# Shaping a nanobody against a Coptis chinensis protein

Our target is the transposase Tnp1/En/Spm-like domain-containing protein from Coptis chinensis.

Target sequence: MSQGRMPMADVESPRVLVTLPVVNEYIGKECDLHGGWPLRVVARGIVQDIDPNTEFGNRRLEEGNFKVHVNVVYDGVFVLPLPHDDWRSKLGEVAQGSVIWPKELLML

Starting nanobody, numbered sequentially along its chain: QVQLQESGGGLVQPGGSLRLSCAASGSISSIYAMGWYRQPPGKQREWVATIFFIGIIRYADSVKGRFAISRDNAKNTVYLQMNDLKPEDTAVYYCNARADSSASWGQGTQVTVSS

Every structure and outcome here is a computed prediction, with nothing measured in a lab.

## 1. Y32T, F52K and D100E

Once Y32T, F52K and D100E are made, the predicted interaction is severely undermined. Consider what these binder residues do at the start. Y32 rests against target G36, W37, F78 and P81, F52 covers a hydrophobic patch, and D100 forms a salt bridge with target R40. The variant cannot be placed reliably, and we can't single out a culprit. We keep the starting design.

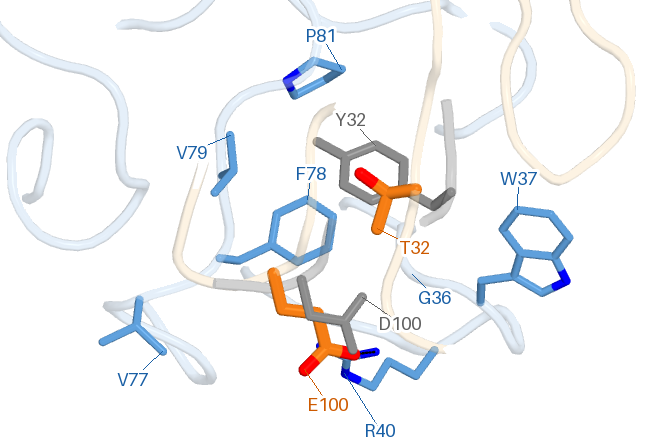
Binder D100E and Y32T near target W37, R40 and F78, with old side chains gray, new ones orange and target residues blue. Throughout, dashed lines are the polar contacts of just the one model drawn; the text counts only contacts that most of the models share.

## 2. S102G

For S102G, the predicted effect on binding is strongly unfavorable. This CDR3 serine only grazes target V79, yet without it no dependable binding arrangement emerges. Contacts don't explain that, though glycine may make the loop too flexible. The serine stays.

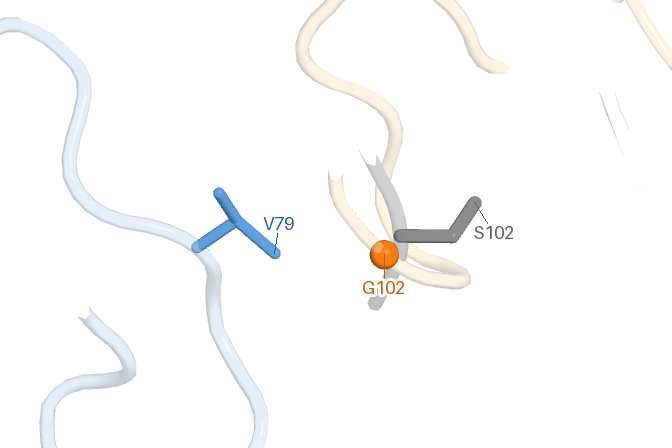
Binder S102G beside target V79.

## 3. Y59L and R98K

By the prediction, Y59L with R98K likely enhances binding. Binder position 59 skims target E62 either way. In CDR3, lysine gives up arginine's hydrogen bonds to the target backbone at L80 and W87 and lies along target V79, L80 and P81. A slimmer side chain may suit that nonpolar stretch, but we can't divide the credit. This becomes the best design so far.

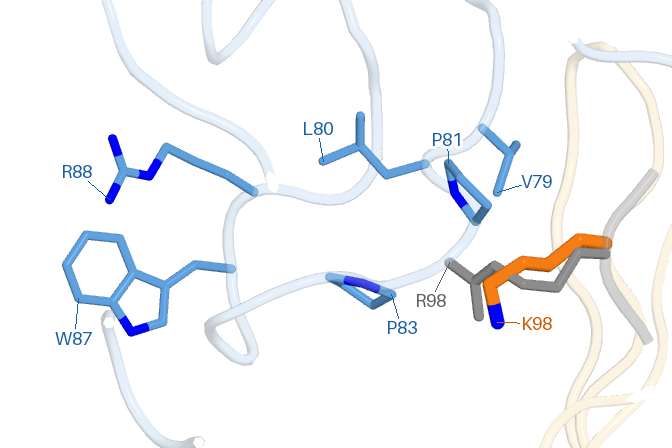
Binder R98K with target V79, L80, P81 and W87.

## 4. S101W

The S101W variant is predicted to bind less tightly than the best design so far. Tryptophan keeps the contact with target V77 and the backbone hydrogen bond to target K90, and even adds a hydrogen bond to target D75. So the contacts don't account for the loss. Perhaps the large ring strains CDR3. We keep serine.

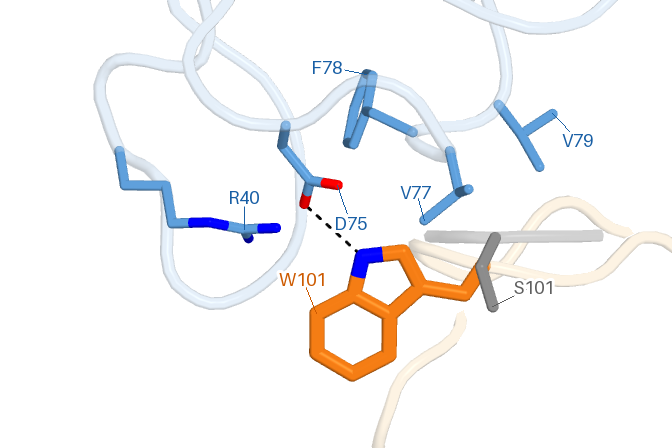
Binder S101W near target D75 and V77.

## 5. F52S

With F52S in place, the modelled interaction is greatly weakened. In CDR2, phenylalanine sits against target P81, L82, P102 and L105, all nonpolar. With serine, the binder has no convincing placement. I infer that a small polar group covers this patch poorly, and the mutation is dropped.

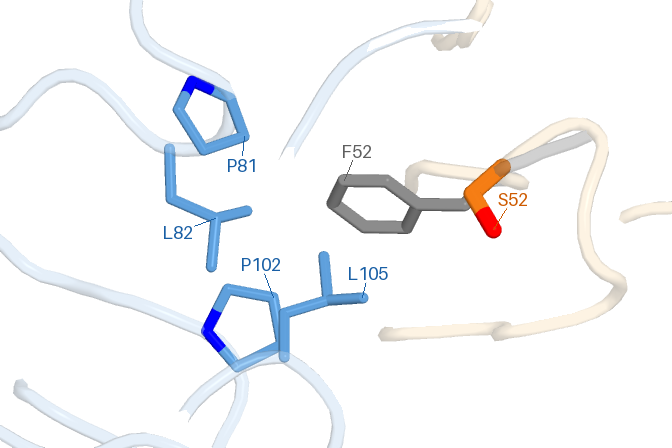
Binder F52S, laid onto the earlier design's pose, with target P81, L82, P102 and L105.

## 6. F53N

The computed effect of F53N on binding is favorable. Phenylalanine leans on target W37, which asparagine hardly reaches, and binder Y32 loses its contact with that ring too. Meanwhile, binder D100 gains contacts with target G36 and F78 and a hydrogen bond to the backbone of target W37. Removing bulk from CDR2 may let CDR3 settle closer. We carry N53 forward.

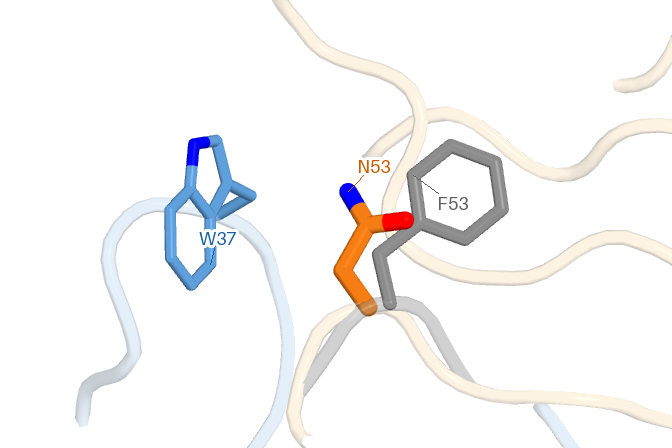
Binder F53N beside target W37.

## 7. L59E and D100N

Going by the prediction, L59E with D100N likely improves binding. Binder position 59 loses its faint contact with target E62. N100 gives up the salt bridge to target R40 and the contacts with target G36 and F78, but keeps its hydrogen bonds to the target backbone at W37 and V79. Binder Y32 also regains target W37. The salt bridge looks dispensable, although either mutation could supply the gain. Both stay.

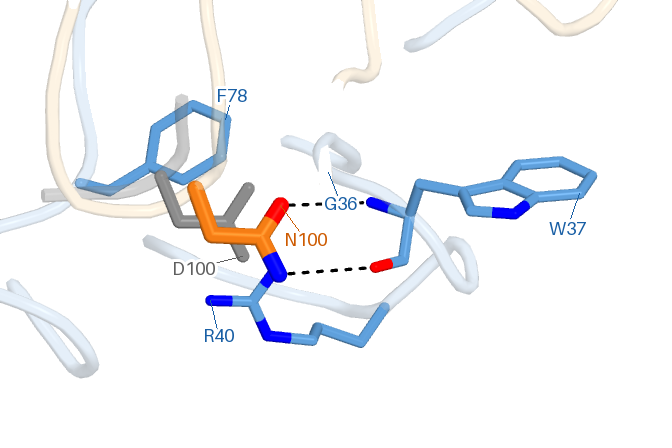
Binder D100N with target G36, W37, R40 and F78.

## 8. S29F and R58K

The variant carrying S29F and R58K is expected to bind far less tightly than the best design so far. S29, in CDR1, merely brushes target W37. R58, in CDR2, hydrogen-bonds to target N65 and the backbone of G64, and forms a salt bridge with target E104. Lysine keeps the charge but lacks arginine's broad, branched tip, so it may not sustain that network. With two mutations and no trustworthy structure, that remains a guess. Neither is kept.

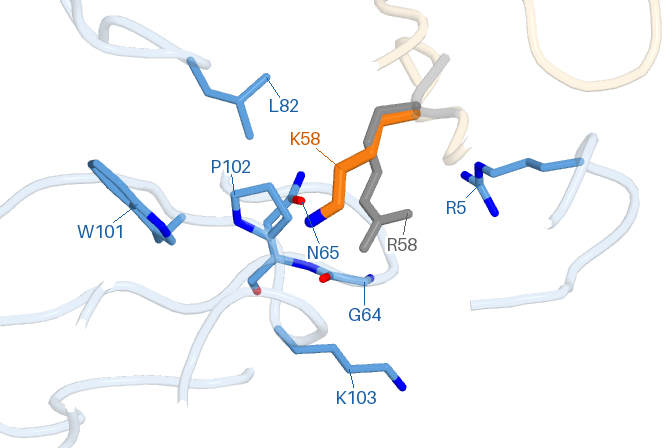
Binder R58K, laid onto the earlier design's pose, near target G64 and N65.

## 9. T50Y, F52H and S101N

Once T50Y, F52H and S101N are made, the predicted interaction is badly undermined. Y50 makes fuller contact with target L82, and N101 keeps serine's contacts. H52, however, loses phenylalanine's hold on target P81, P102 and L105, while binder I54 loses target W37 and L105. A polar residue at 52 is again a plausible cause, though it isn't isolated here. We discard all three.

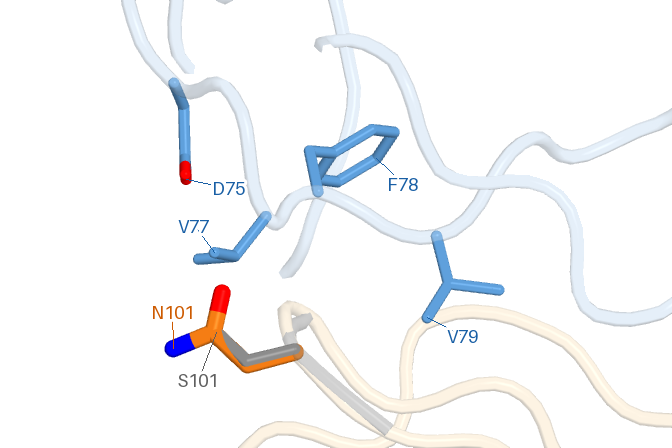
Binder S101N near target D75, V77, F78 and V79.

## 10. T50L, F52M and G55F

Together, T50L, F52M and G55F have a favorable predicted effect on binding. All lie in CDR2. L50 settles against target L82, which threonine scarcely reached. M52 keeps only target L105 of phenylalanine's partners, but remains hydrophobic. F55 spreads over target M8 through V11, where glycine had no lasting contact, and binder I28 gains target G4, R5 and M6. It's tempting to credit the new ring, but this trial can't tell us that. All three go forward.

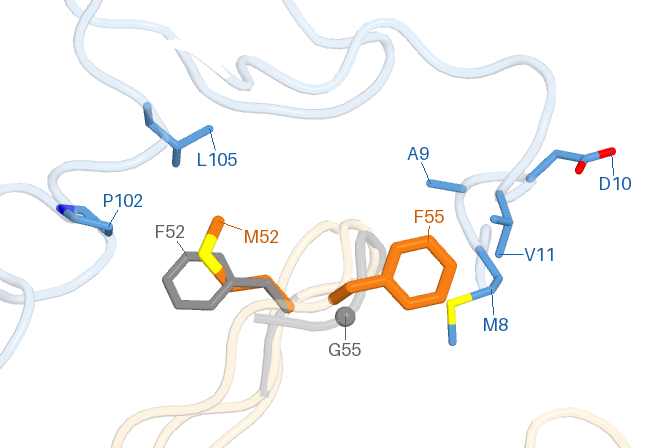
Binder F52M and G55F with target M8 through V11, P102 and L105, the old binder laid onto the new pose.

## 11. I28F and S101T

With I28F and S101T, the modelled binder may well hold the target less tightly than the best design so far. F28, in CDR1, still meets target G4, R5 and M6, and T101 still meets target V77 and K90. Binder I31 loses target M6, while binder Y32 gains target W37. These shifts give no clear explanation, though added bulk may fit less comfortably. We keep neither mutation.

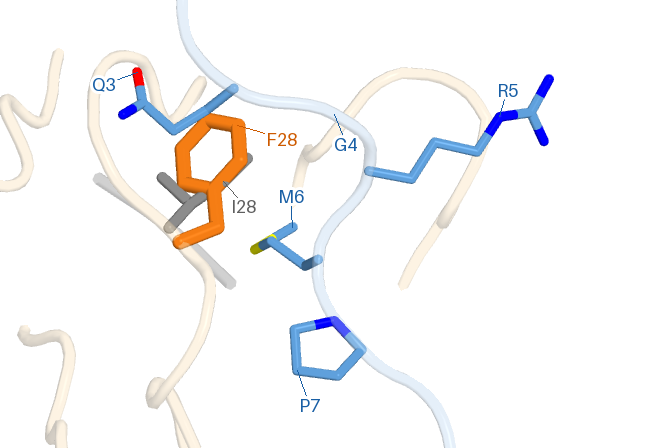
Binder I28F beside target G4, R5 and M6.

## 12. F55G

After F55G, the predicted interaction is about as strong as in the best design so far. Yet the ring's contacts with target M8 through V11 vanish, as does binder R71's hydrogen bond to the backbone of target P7. So an extensive contact can contribute little, and the gain in trial 10 probably owes more to T50L, F52M or both. With no improvement, F55 stays.

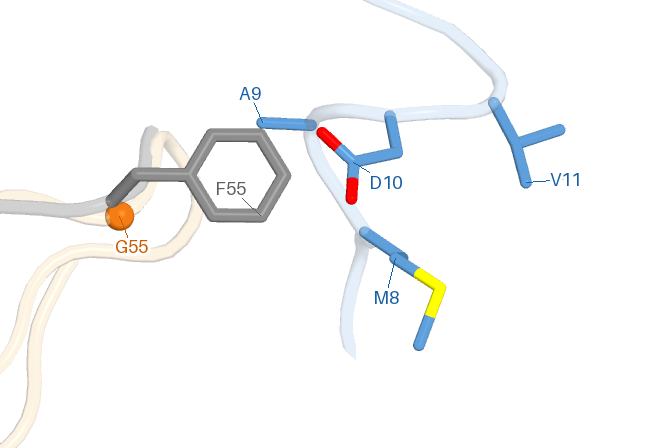
Binder F55G with target M8, A9, D10 and V11.

## 13. S29K, F55I and K98R

For S29K, F55I and K98R, the computed effect on binding is highly unfavorable. K29 stays at the fringe, I55 makes no stable contact, and binder I28 loses target G4, R5 and M6. R98 keeps target V79 but trades lysine's snug contact with L80 and P81 for a hydrogen bond to the P81 backbone. Since removing F55 was tolerated, losing that ring alone seems an unlikely explanation. All three are set aside.

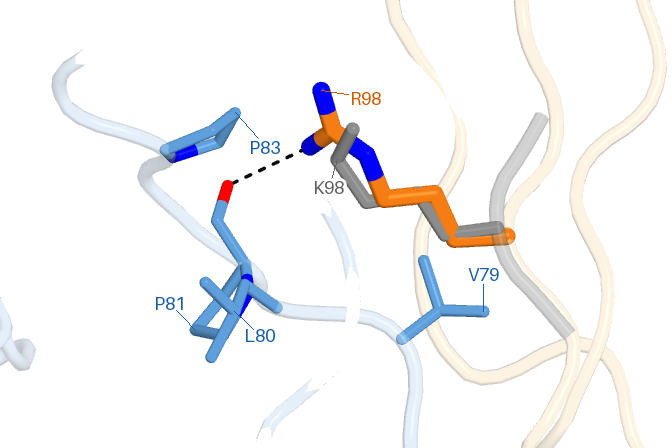
Binder K98R with target V79, L80, P81 and P83.

## 14. I54V and K98M

By the prediction, I54V with K98M likely leaves binding about the same. The shorter V54 loosens its contact with target A9 and L105, while M98 keeps target V79 and P81 but loses L80. Unless the two effects cancel, binder position 98 doesn't seem to need a charge. The best design so far is unchanged.

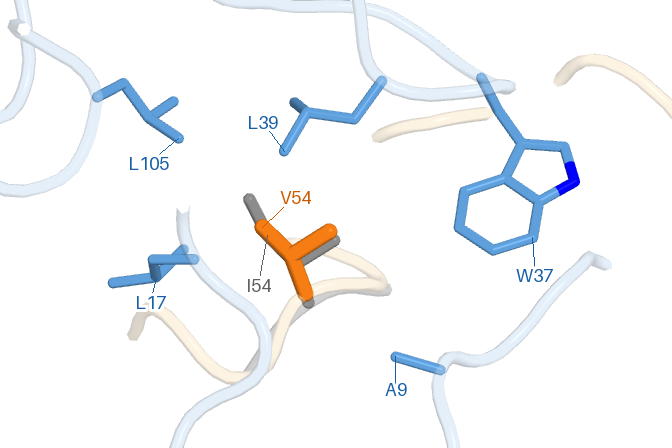
Binder I54V near target A9, W37 and L105.

## 15. Y32T

Taken alone, Y32T is predicted to make binding far weaker than in the best design so far. Threonine touches target G36 and W37, but loses tyrosine's contacts with target F78 and P81 and its hydrogen bond to the backbone of target V79. This CDR1 site appears to need tyrosine's reach and broad ring, which could also help explain trial 1. Tyrosine stays.

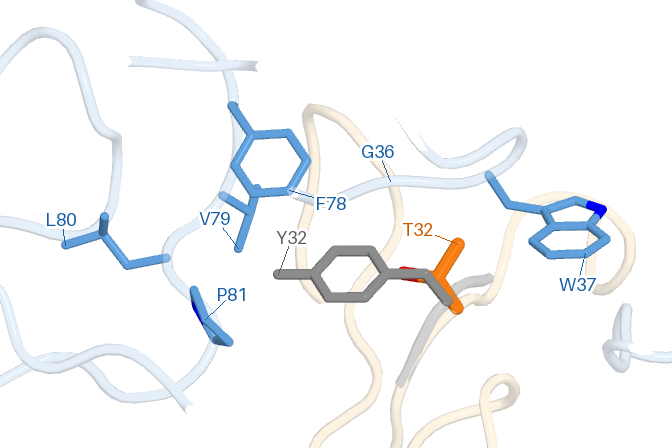
Binder Y32T with target G36, W37, F78, V79 and P81.

## 16. Y32S, R58Y and N100P

Once Y32S, R58Y and N100P are made, the predicted interaction is sharply weakened, and no reliable complex emerges. Each mutation is suspect. Serine removes the ring that meets target F78 and P81, and tyrosine cannot form a salt bridge with target E104. Proline lacks a backbone NH, so it may disrupt the pairing with target V79. None is retained.

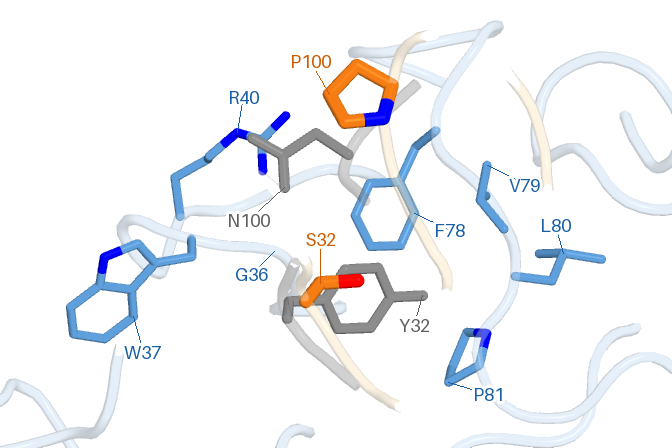
Binder Y32S and N100P, laid onto the earlier design's pose, near target W37, F78, V79 and P81.

## What this target wants

The overall best is the design from trial 10, carrying T50L, F52M, F53N, G55F, Y59E, R98K and D100N. It is predicted to bind far better than the start, with a confidently modelled interface.

Final sequence: QVQLQESGGGLVQPGGSLRLSCAASGSISSIYAMGWYRQPPGKQREWVALIMNIFIIREADSVKGRFAISRDNAKNTVYLQMNDLKPEDTAVYYCNAKANSSASWGQGTQVTVSS

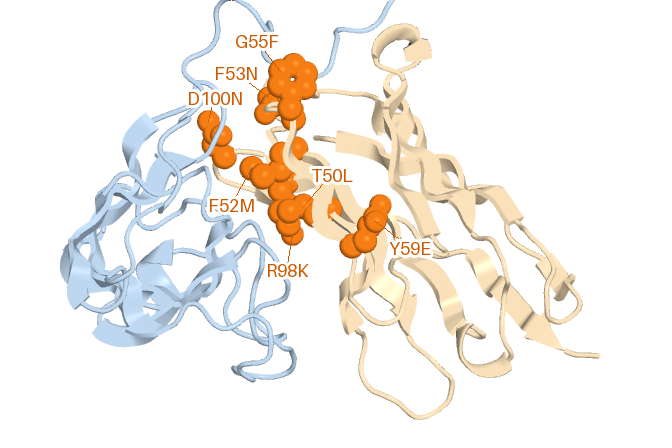
The whole final complex, with the target pale blue, the binder pale orange and side chains that differ from the start as orange spheres.

So what do the predictions favor? The clearest preferences are tyrosine at binder position 32, against target F78 and P81, and a sizeable hydrophobic residue at 52, facing target L105. Asparagine is preferred to phenylalanine at binder position 53.

Combined mutations suggest, less firmly, leucine at binder position 50 against target L82, arginine at 58 for target G64, N65 and E104, and lysine or methionine at 98 along target V79 and P81. At binder position 100, a neutral asparagine that hydrogen-bonds to the target backbone appears sufficient. The ring at 55 looks optional.

The predictions argue against small side chains at binder position 32, polar ones at 52, extra bulk at 101 and glycine at 102. And as W101 and F55 remind us, more contact need not mean tighter predicted binding.